# A nanobody against a bacterial Smr domain-containing protein

The surface this nanobody covers, on a bacterial Smr domain-containing protein, comprises a proline-rich loop, a helix bearing several acidic side chains, and a hydrophobic patch between them. All structures and binding outcomes here are computed predictions, not measurements.

Target sequence: MGLGRATFRHSRHSGIAAVSDPHPVPIGPEFDLHSFAPRDIPDVVDAYLQEAHALGLREVRLVHGRGIGVQRARVQQVLHAHPLVSSYRDDPRAHLGATLATLRD

Starting nanobody: QVQLQESGGGLVQAGGSLRLSCAASGITIRNSMVAWYRQTPGKQRERIAIIFRDGSINYVDSVKGRFTISRDDAKNTMYLQMNSLIPEDTAVYYCNLIYIANGRIGSFWGRGTQVTVSS

The two are predicted to dock like this:
């Protein structure tokens, strides 16, 4: 679980993914959600936003992938309701694969 | 290296109780979020209880008043006390740790423990 992988863009069927042991990843202005299972998204994004805000970051980029829009919608739903988020929008450079968020002071 | 290990599952009669434990190794649970999820065959895993970083606790309606999540940071263990069990509580139960410390974030899962409630 928490073990995902992208290849030529076709998933395989059992030999997924993240073949390395999961490890915590650094918190910075960009957060790549591909290493987290979809069920992790709401709580992981909440935790990331709180910690990014505490570190003084105010402009963050959440990479969730384009797909059919399910992960994008899930991420943006969290951002919409989050008390530390002042605004969010699609990253125009990512073809719906990432969301930019501004955190309040 | 990081492992979460659930224990305490099993077969129990309706109306009975079970206490699930989840011991973490290779990582501390201090200052992190801890949660319990459950999954029945053919359905998505659902979060049923969580302790947030600020210590606040949330439960889904179907378990409120019957289940209690707790943690013992000195033992690096989280728990789920399950009372007044009903057959609909039959599921695989998973613990989840969202680690947040030292400028890093991660999500870790246990392997799951089966709880079966017979009528």
């Amino acid at each position: 679980m928490g073990l995902g992988r992208a290849t030529f863009r076709h998933s395989r069927h059992s030999g997924i993914a993240a073949v390395s042991d999961p490890h915590p990843v650094p918190i910075g202005p960009e957060f790549d959600l591909h290493s987290f299972a979809p069920r992790d998204i709401p709580d992981v994004v909440d935790a990331y936003l709180q910690e990014a805000h505490a570190l003084g970051l105010r402009e963050v980029r959440l990479v969730h992938g384009r797909g059919i829009g399910v992960q994008r919608a899930r991420v943006q739903q969290v951002l919409h309701a989050h008390p530390l988020v002042s605004s969010y929008r699609d990253d125009p450079r990512a073809h719906l694969g990432a969301t930019l968020a501004t955190l309040r002071d | 290296q990081v492992q979460l290990q659930e224990s305490g599952g099993g077969l129990v009669q309706a109306g009975g109780s079970l206490r699930l434990s989840c011991a973490a190794s290779g990582i501390t649970i201090r200052n992190s979020m801890v949660a319990w999820y459950r999954q029945t065959p053919g359905k998505q895993r659902e979060r049923i209880a969580i302790i947030f970083r600020d210590g606040s606790i949330n439960y889904v309606d179907s378990v409120k008043g019957r289940f209690t999540i707790s943690r013992d940071d000195a033992k690096n263990t989280m728990y789920l006390q399950m009372n007044s069990l009903i057959p609909e509580d039959t599921a695989v139960y998973y613990c989840n740790l969202i680690y947040i410390a030292n400028g890093r974030i991660g999500s870790f899962w246990g392997r799951g423990t089966q709880v079966t409630v017979s009528s």

Residues are numbered sequentially along each chain, not by an antibody scheme. Every replacement is in the binder, and each mutant is built on and compared with the incumbent, the best design so far.

## The CDR3 and CDR2 loops

The first mutant has methionine in place of Tyr99, which rests on target Pro24, and valine in place of Gly103, which forms a backbone hydrogen bond with target Ile27. Is it predicted to be a stronger binder than the starting design?

No, far weaker. It has no reliable pose, so contacts cannot explain the loss, and neither replacement can be blamed alone.

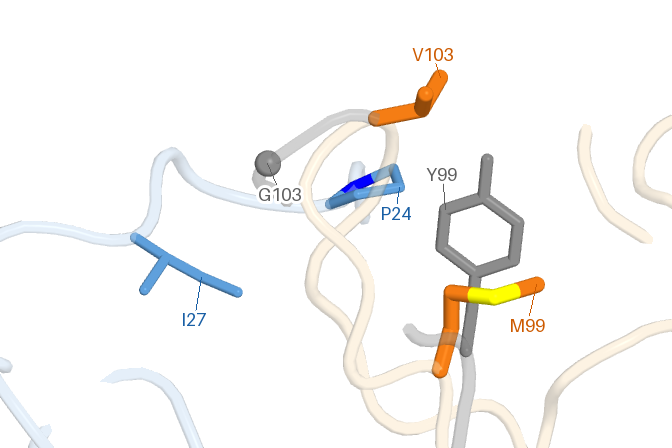
Methionine in place of Tyr99 and valine in place of Gly103 are laid onto the earlier pose by target Pro24 and Ile27, with old side chains gray, new ones orange and target residues blue. Throughout, dashed lines are the polar contacts of just the one model drawn; the text counts only contacts that most of the models share.

Serine in place of Arg53 comes with leucine in place of Ile105. Arg53 forms a salt bridge with target Glu51, while Ile105 pairs its backbone with target Val25 and nestles among target Ile27, Phe31, Val44, Ala47 and Tyr48. Does the pair leave predicted binding unchanged?

No, it falls steeply, and the binder cannot be placed with confidence. Leucine's different branching may fit the patch poorly, though this mutant cannot separate that from the lost charge.

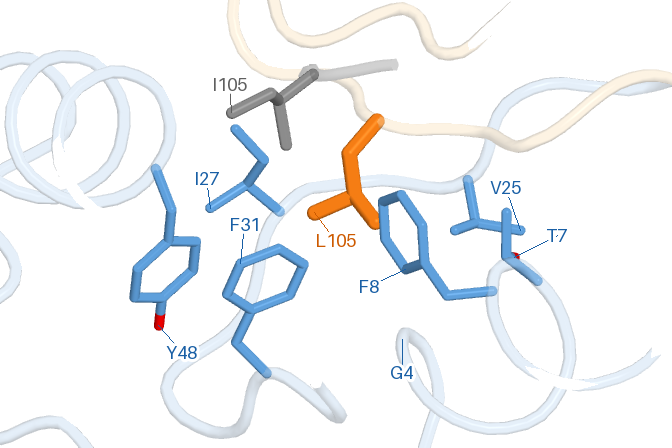
Leucine in place of Ile105 is shown with target residues including Val25, Ile27, Phe31 and Tyr48.

Binder Phe52 only grazes target Asp46. Does leucine in place of Phe52 represent an improvement in predicted binding?

No, it is about the same, and the incumbent stays. Leucine makes no lasting target contact, which suggests a peripheral position.

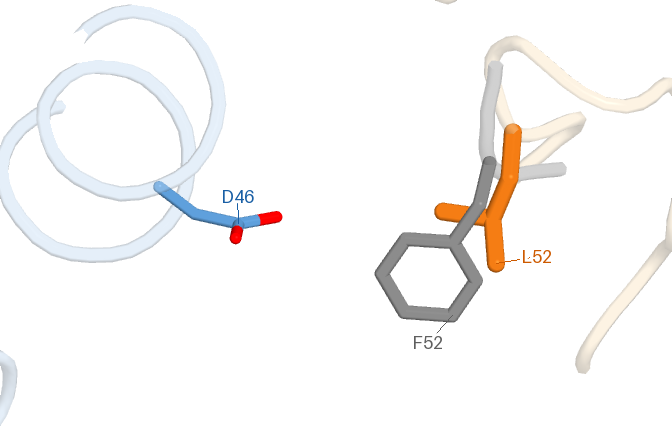
Leucine in place of Phe52 is shown with target Asp46.

## CDR3 along the proline-rich loop

The next mutant has tryptophan in place of Tyr99 and leucine in place of Phe108. Both old rings lie against target Pro24, and Phe108 also meets target Pro22 and His23. Is it predicted to bind more strongly than the incumbent?

Yes, and both replacements are carried forward. Trp99 stays on target Pro24, Leu108 keeps only target Pro22, and binder Ile100 leaves target Ala47. The broader tryptophan ring may cover the proline better, but the pair alone cannot assign credit.

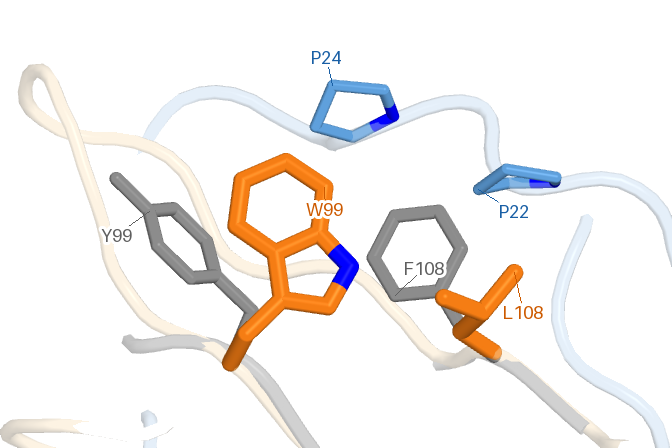
Tryptophan in place of Tyr99 and leucine in place of Phe108 appear by target Pro22 and Pro24, with the old binder laid onto the new pose.

Binder Leu108 now rests on target Pro22. Does restoring phenylalanine in place of Leu108 leave predicted binding unchanged?

No, it goes up, and this mutant becomes the incumbent. The ring only brushes target Pro22 and Pro24, but binder Ile100 regains target Ala47, so phenylalanine may help seat CDR3. Trp99 is now the sole difference from the start, which isolates it as beneficial.

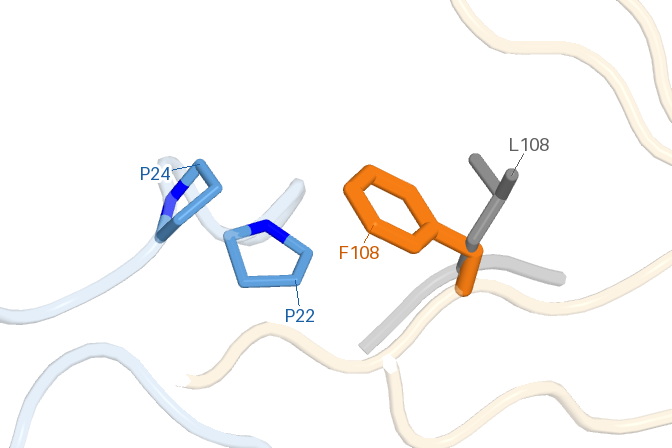
Phenylalanine in place of Leu108 is shown with target Pro22 and Pro24.

Binder Arg104 runs along target Pro24, Val25 and Pro26 and hydrogen-bonds to the backbone of that Pro24. Does asparagine in place of Arg104 improve modelled binding?

No, it is a regression. Asparagine still touches target Pro24 and Val25 but loses Pro26 and the hydrogen bond, probably for lack of reach. A new contact between binder Met33 and target Ala47 does not compensate.

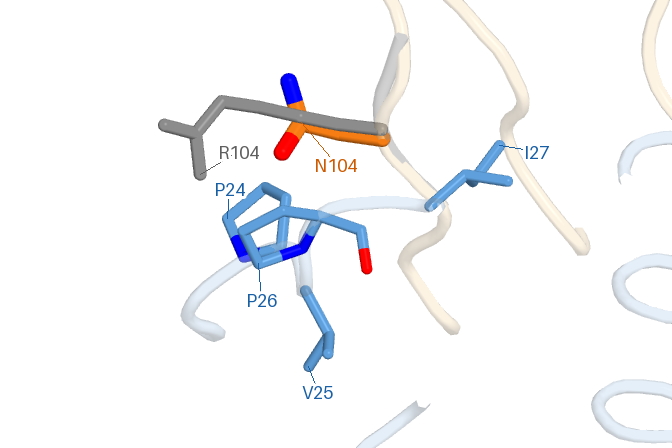
Asparagine in place of Arg104 is shown with target Pro24 through Ile27.

Take valine in place of Ile100, which lies against target Ala47 and Glu51, with tryptophan in place of Phe108, which skims target Pro22 and Pro24. Is this mutant expected to be a stronger binder?

No, weaker. Trp108 settles on those prolines, while Val100 keeps only target Glu51. Either reduced packing on the helix or the bulkier ring could be responsible.

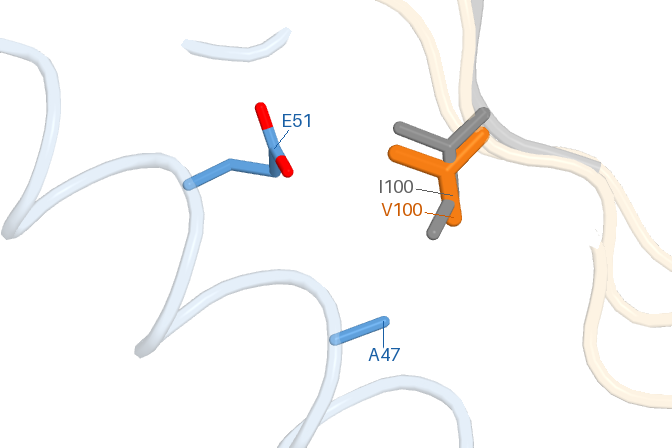
Valine in place of Ile100 is shown with target Ala47 and Glu51.

Arginine in place of Phe108 puts a charge where the ring lightly meets target Pro22 and Pro24. Does it leave computed binding unchanged?

No, it goes down, even though arginine forms a salt bridge with target Asp21. Target Ala47 also trades binder Ile100 for binder Met33. An exposed ion pair competes with water and may be worth less than the ring's support of CDR3.

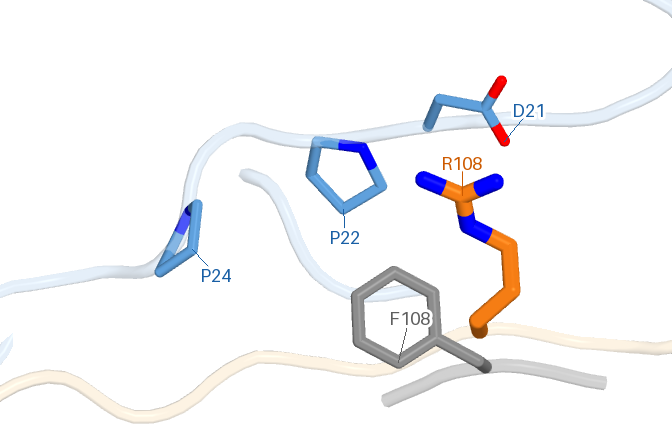
Arginine in place of Phe108 is shown with target Asp21, Pro22 and Pro24.

## The hydrophobic patch and the helix

Alanine in place of Ile100 accompanies phenylalanine in place of Ile105. Ile100 touches target Ala47 and Glu51, and Ile105 pairs with target Val25 while contacting target Ile27, Phe31, Ala47 and Tyr48. Is this an improvement in predicted binding?

No, a large regression. Phe105 keeps the backbone pairing but exchanges target Tyr48 for Val44, and Ala100 retains only target Glu51. The binder moves, bringing its N-terminus onto target Pro22, and its Ser107 and Trp109 lose their hydrogen bonds to target Asp40. The larger ring may be levering it out of position, though alanine could contribute.

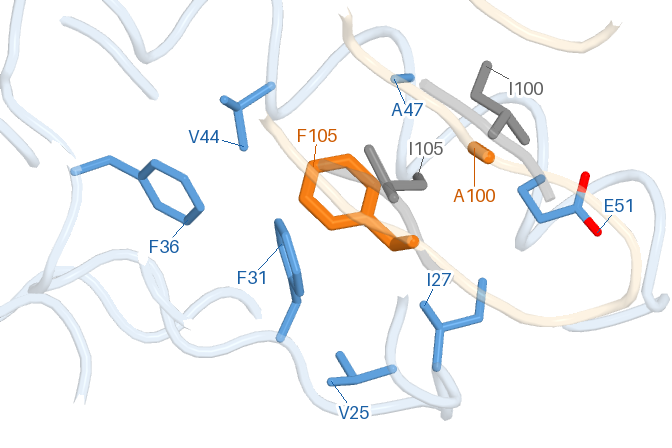
Alanine in place of Ile100 and phenylalanine in place of Ile105 appear with target residues including Ile27, Phe31, Val44, Ala47 and Glu51.

Binder Met33, in CDR1, leans on target Asp43. Is the mutant with arginine in place of Met33 predicted to be a stronger binder?

Yes, stronger, and it becomes the incumbent. Arg33 forms salt bridges with target Asp43 and Asp46 and lies against Asp46 and Ala47, while binder Ile100 loses that alanine. A long, positive side chain probably complements this acidic helix better than neutral methionine.

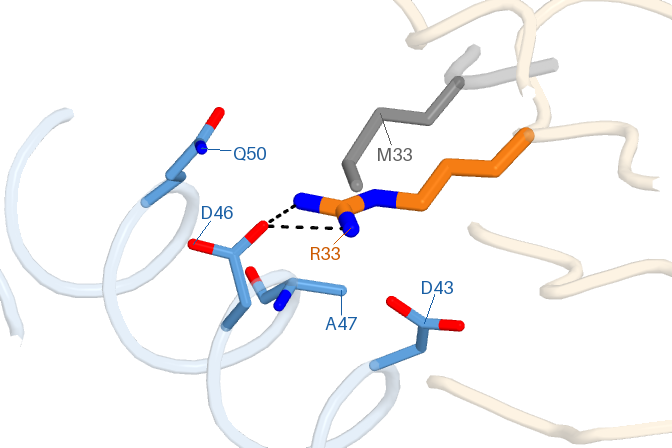
Arginine in place of Met33 is shown with target Asp43, Asp46, Ala47 and Gln50.

Binder Ile98 also sits against target Asp43. Does lysine in place of Ile98 leave predicted binding unchanged?

No, it drops sharply, and no dependable pose remains to explain why. Perhaps the position is too enclosed for a charge, since stripping water from lysine can cost more than a nearby acid repays.

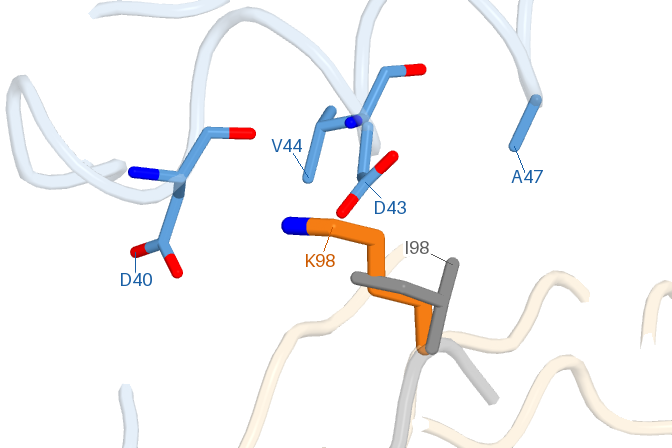
Lysine in place of Ile98 is laid onto the earlier pose by target Asp40, Asp43, Val44 and Ala47.

Phenylalanine in place of Ile105 now comes alone, at the site lined by target Ile27, Phe31, Ala47 and Tyr48. Does it improve modelled binding?

No, it is a severe regression, with no trustworthy pose. This replacement is therefore harmful by itself, suggesting that the patch selects for shape as well as hydrophobicity.

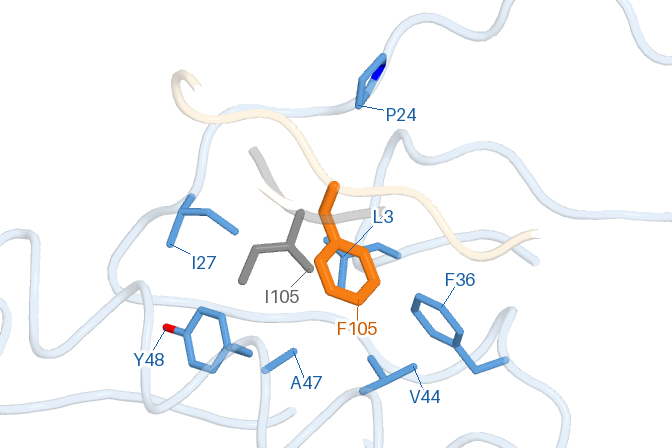
Phenylalanine in place of Ile105 is shown with target residues including Ile27, Phe36, Val44, Ala47 and Tyr48.

Valine in place of Ile100 is paired with leucine in place of Phe108. In this incumbent, the old residues touch target Glu51 and Asp21, respectively. Is the mutant predicted to bind more strongly?

No, far more weakly. Val100 holds target Glu51, Leu108 finds no stable partner, and binder Arg47, Ile98 and Trp109 gain packing on the helix. These contacts hardly explain so large a loss, though trimming both side chains may loosen CDR3.

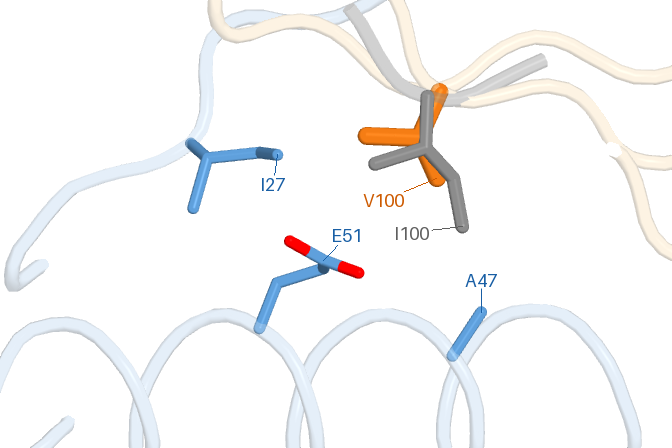
Valine in place of Ile100 is shown with target Ile27, Ala47 and Glu51.

## Backbone pairing and the acidic side chains

Consider glutamine in place of Gly103 with tyrosine in place of Ser107. Gly103 pairs with the backbone of target Ile27, while Ser107 touches target Phe36 and hydrogen-bonds to target Asp40. Do they leave computed binding unchanged?

No, it falls a long way. Both positions keep their partners, Gln103 adds target Leu55, and Tyr107 bonds to the backbone of target Ala37. Yet the pose changes, separating binder Ile105 from target Ala47 and binder Trp109 from target Arg39. Bulk at either position may win local contacts at the expense of overall fit.

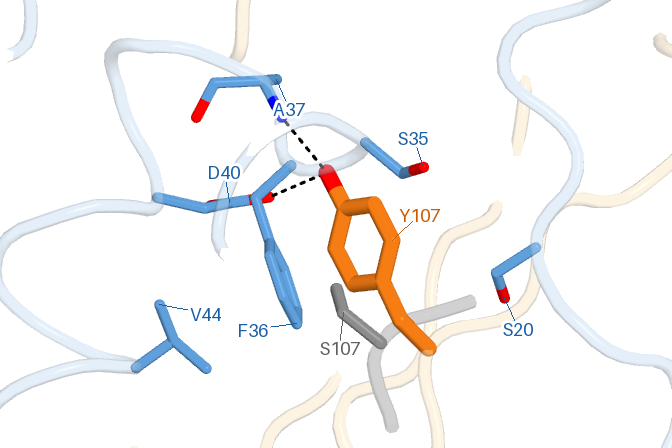
Tyrosine in place of Ser107 is shown with target residues including Phe36, Ala37 and Asp40.

Another mutant has leucine in place of Arg33, which bridges target Asp43 and Asp46, and alanine in place of Ile100, which touches target Glu51. Does it represent an improvement in predicted binding?

No, a large regression. Leu33 merely rests on target Asp43, Ala100 meets target Ala47, and the binder shifts, losing the hydrogen bond from its Tyr37 to target Asp43. The missing salt bridges are a likely cause, although alanine's share is unknown.

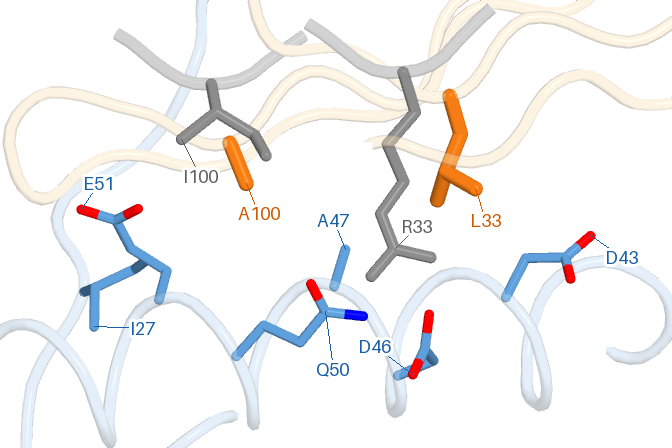
Leucine in place of Arg33 and alanine in place of Ile100 appear with target residues including Asp43, Asp46, Ala47 and Glu51.

Next come glutamate in place of Arg53, the salt-bridge partner of target Glu51, and serine in place of Gly103, the backbone partner of target Ile27. Do they leave predicted binding unchanged?

Yes, roughly unchanged, so the incumbent stays. Glu53 loses the bridge and only grazes target Ala47, Ser103 preserves the backbone bond, and binder Arg33 adds packing against target Asp43. Unless opposing effects cancel, that bridge seems dispensable and a small side chain acceptable at position 103.

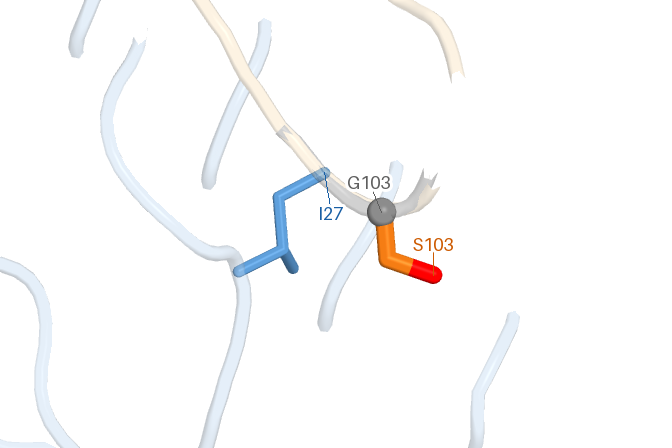
Serine in place of Gly103 is shown with target Ile27.

Aspartate in place of Arg33 reverses the charge of a residue that contacts target Asp43, Asp46 and Ala47. Is this mutant expected to be a stronger binder?

No, far weaker. The salt bridges vanish, and Asp33 sits near the similarly charged target Asp46. Attraction has probably turned into repulsion.

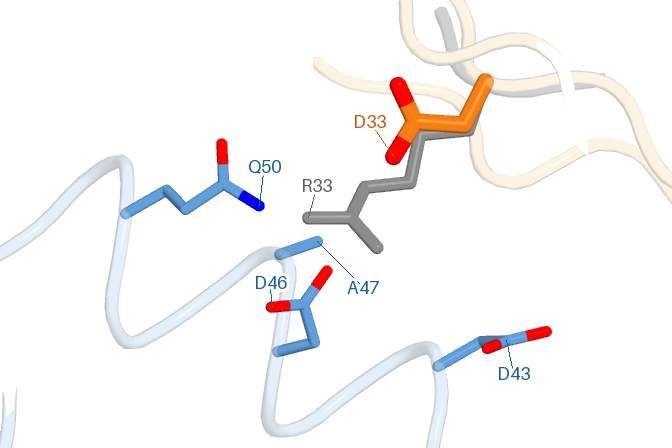
Aspartate in place of Arg33 is shown with target Asp43, Asp46, Ala47 and Gln50.

Binder Gly106 makes only glancing contact with target Pro24 and Phe36. Does glutamate in place of Gly106 leave modelled binding unchanged?

No, it goes down sharply. Glutamate finds no consistent partner, and the binder is displaced. Its Ile98 and Ile105 gain target Val44, but its Trp99 leaves target Pro24, and its Gly103 and Arg104 lose their hydrogen bonds to the target loop. Glycine's small size or backbone freedom may be what lets CDR3 lie close.

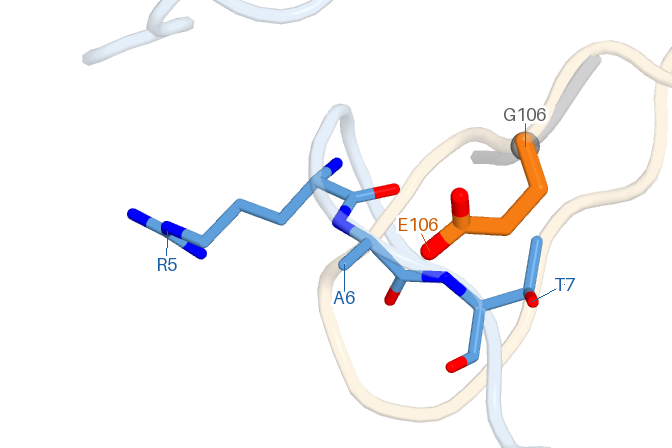
Glutamate in place of Gly106 appears with target Arg5, Ala6 and Thr7, with the old binder laid onto the new pose.

## The whole interface

The best design carries arginine in place of Met33 and tryptophan in place of Tyr99. It is predicted to bind far better than the start, with a confidently modelled interface.

Final nanobody: QVQLQESGGGLVQAGGSLRLSCAASGITIRNSRVAWYRQTPGKQRERIAIIFRDGSINYVDSVKGRFTISRDDAKNTMYLQMNSLIPEDTAVYYCNLIWIANGRIGSFWGRGTQVTVSS

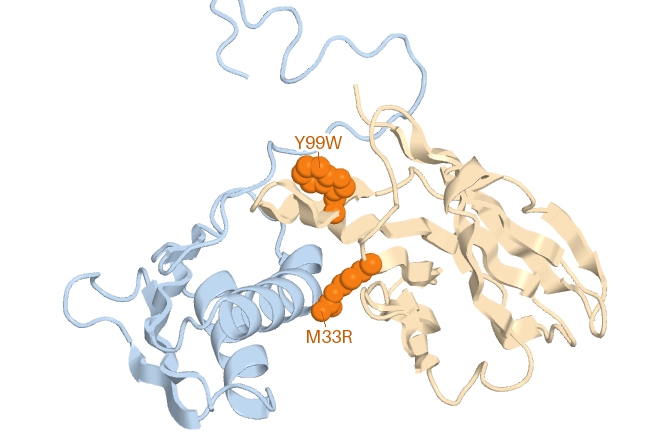
The final complex shows the target in pale blue and the binder in pale orange, with the changed side chains, binder Arg33 and Trp99, as orange spheres.

On the helix, the predictions favor a long, positive side chain at binder position 33, facing target Asp43 and Asp46. The framework adds support, with binder Tyr37 and Arg47 engaging target Asp43, and binder Trp109 joining Ser107 of CDR3 at target Asp40.

Along the loop and hydrophobic patch, they favor a close-fitting CDR3 whose backbone pairs with target Val25 and Ile27. In the binder, that means tryptophan at 99, arginine's reach at 104, isoleucine at 98 and 105, glycine at 106 and phenylalanine at 108. Keeping Ile100 and small residues at 103 and 107 also looks prudent, though that evidence comes only from paired replacements. Binder positions 52 and 53 appear more forgiving.

The predictions disfavor an acid at binder position 33 or 106, lysine at 98 and phenylalanine at 105. Extra contacts or a nearby opposite charge do not guarantee a gain, and seem to help only when the rest of the binder stays seated.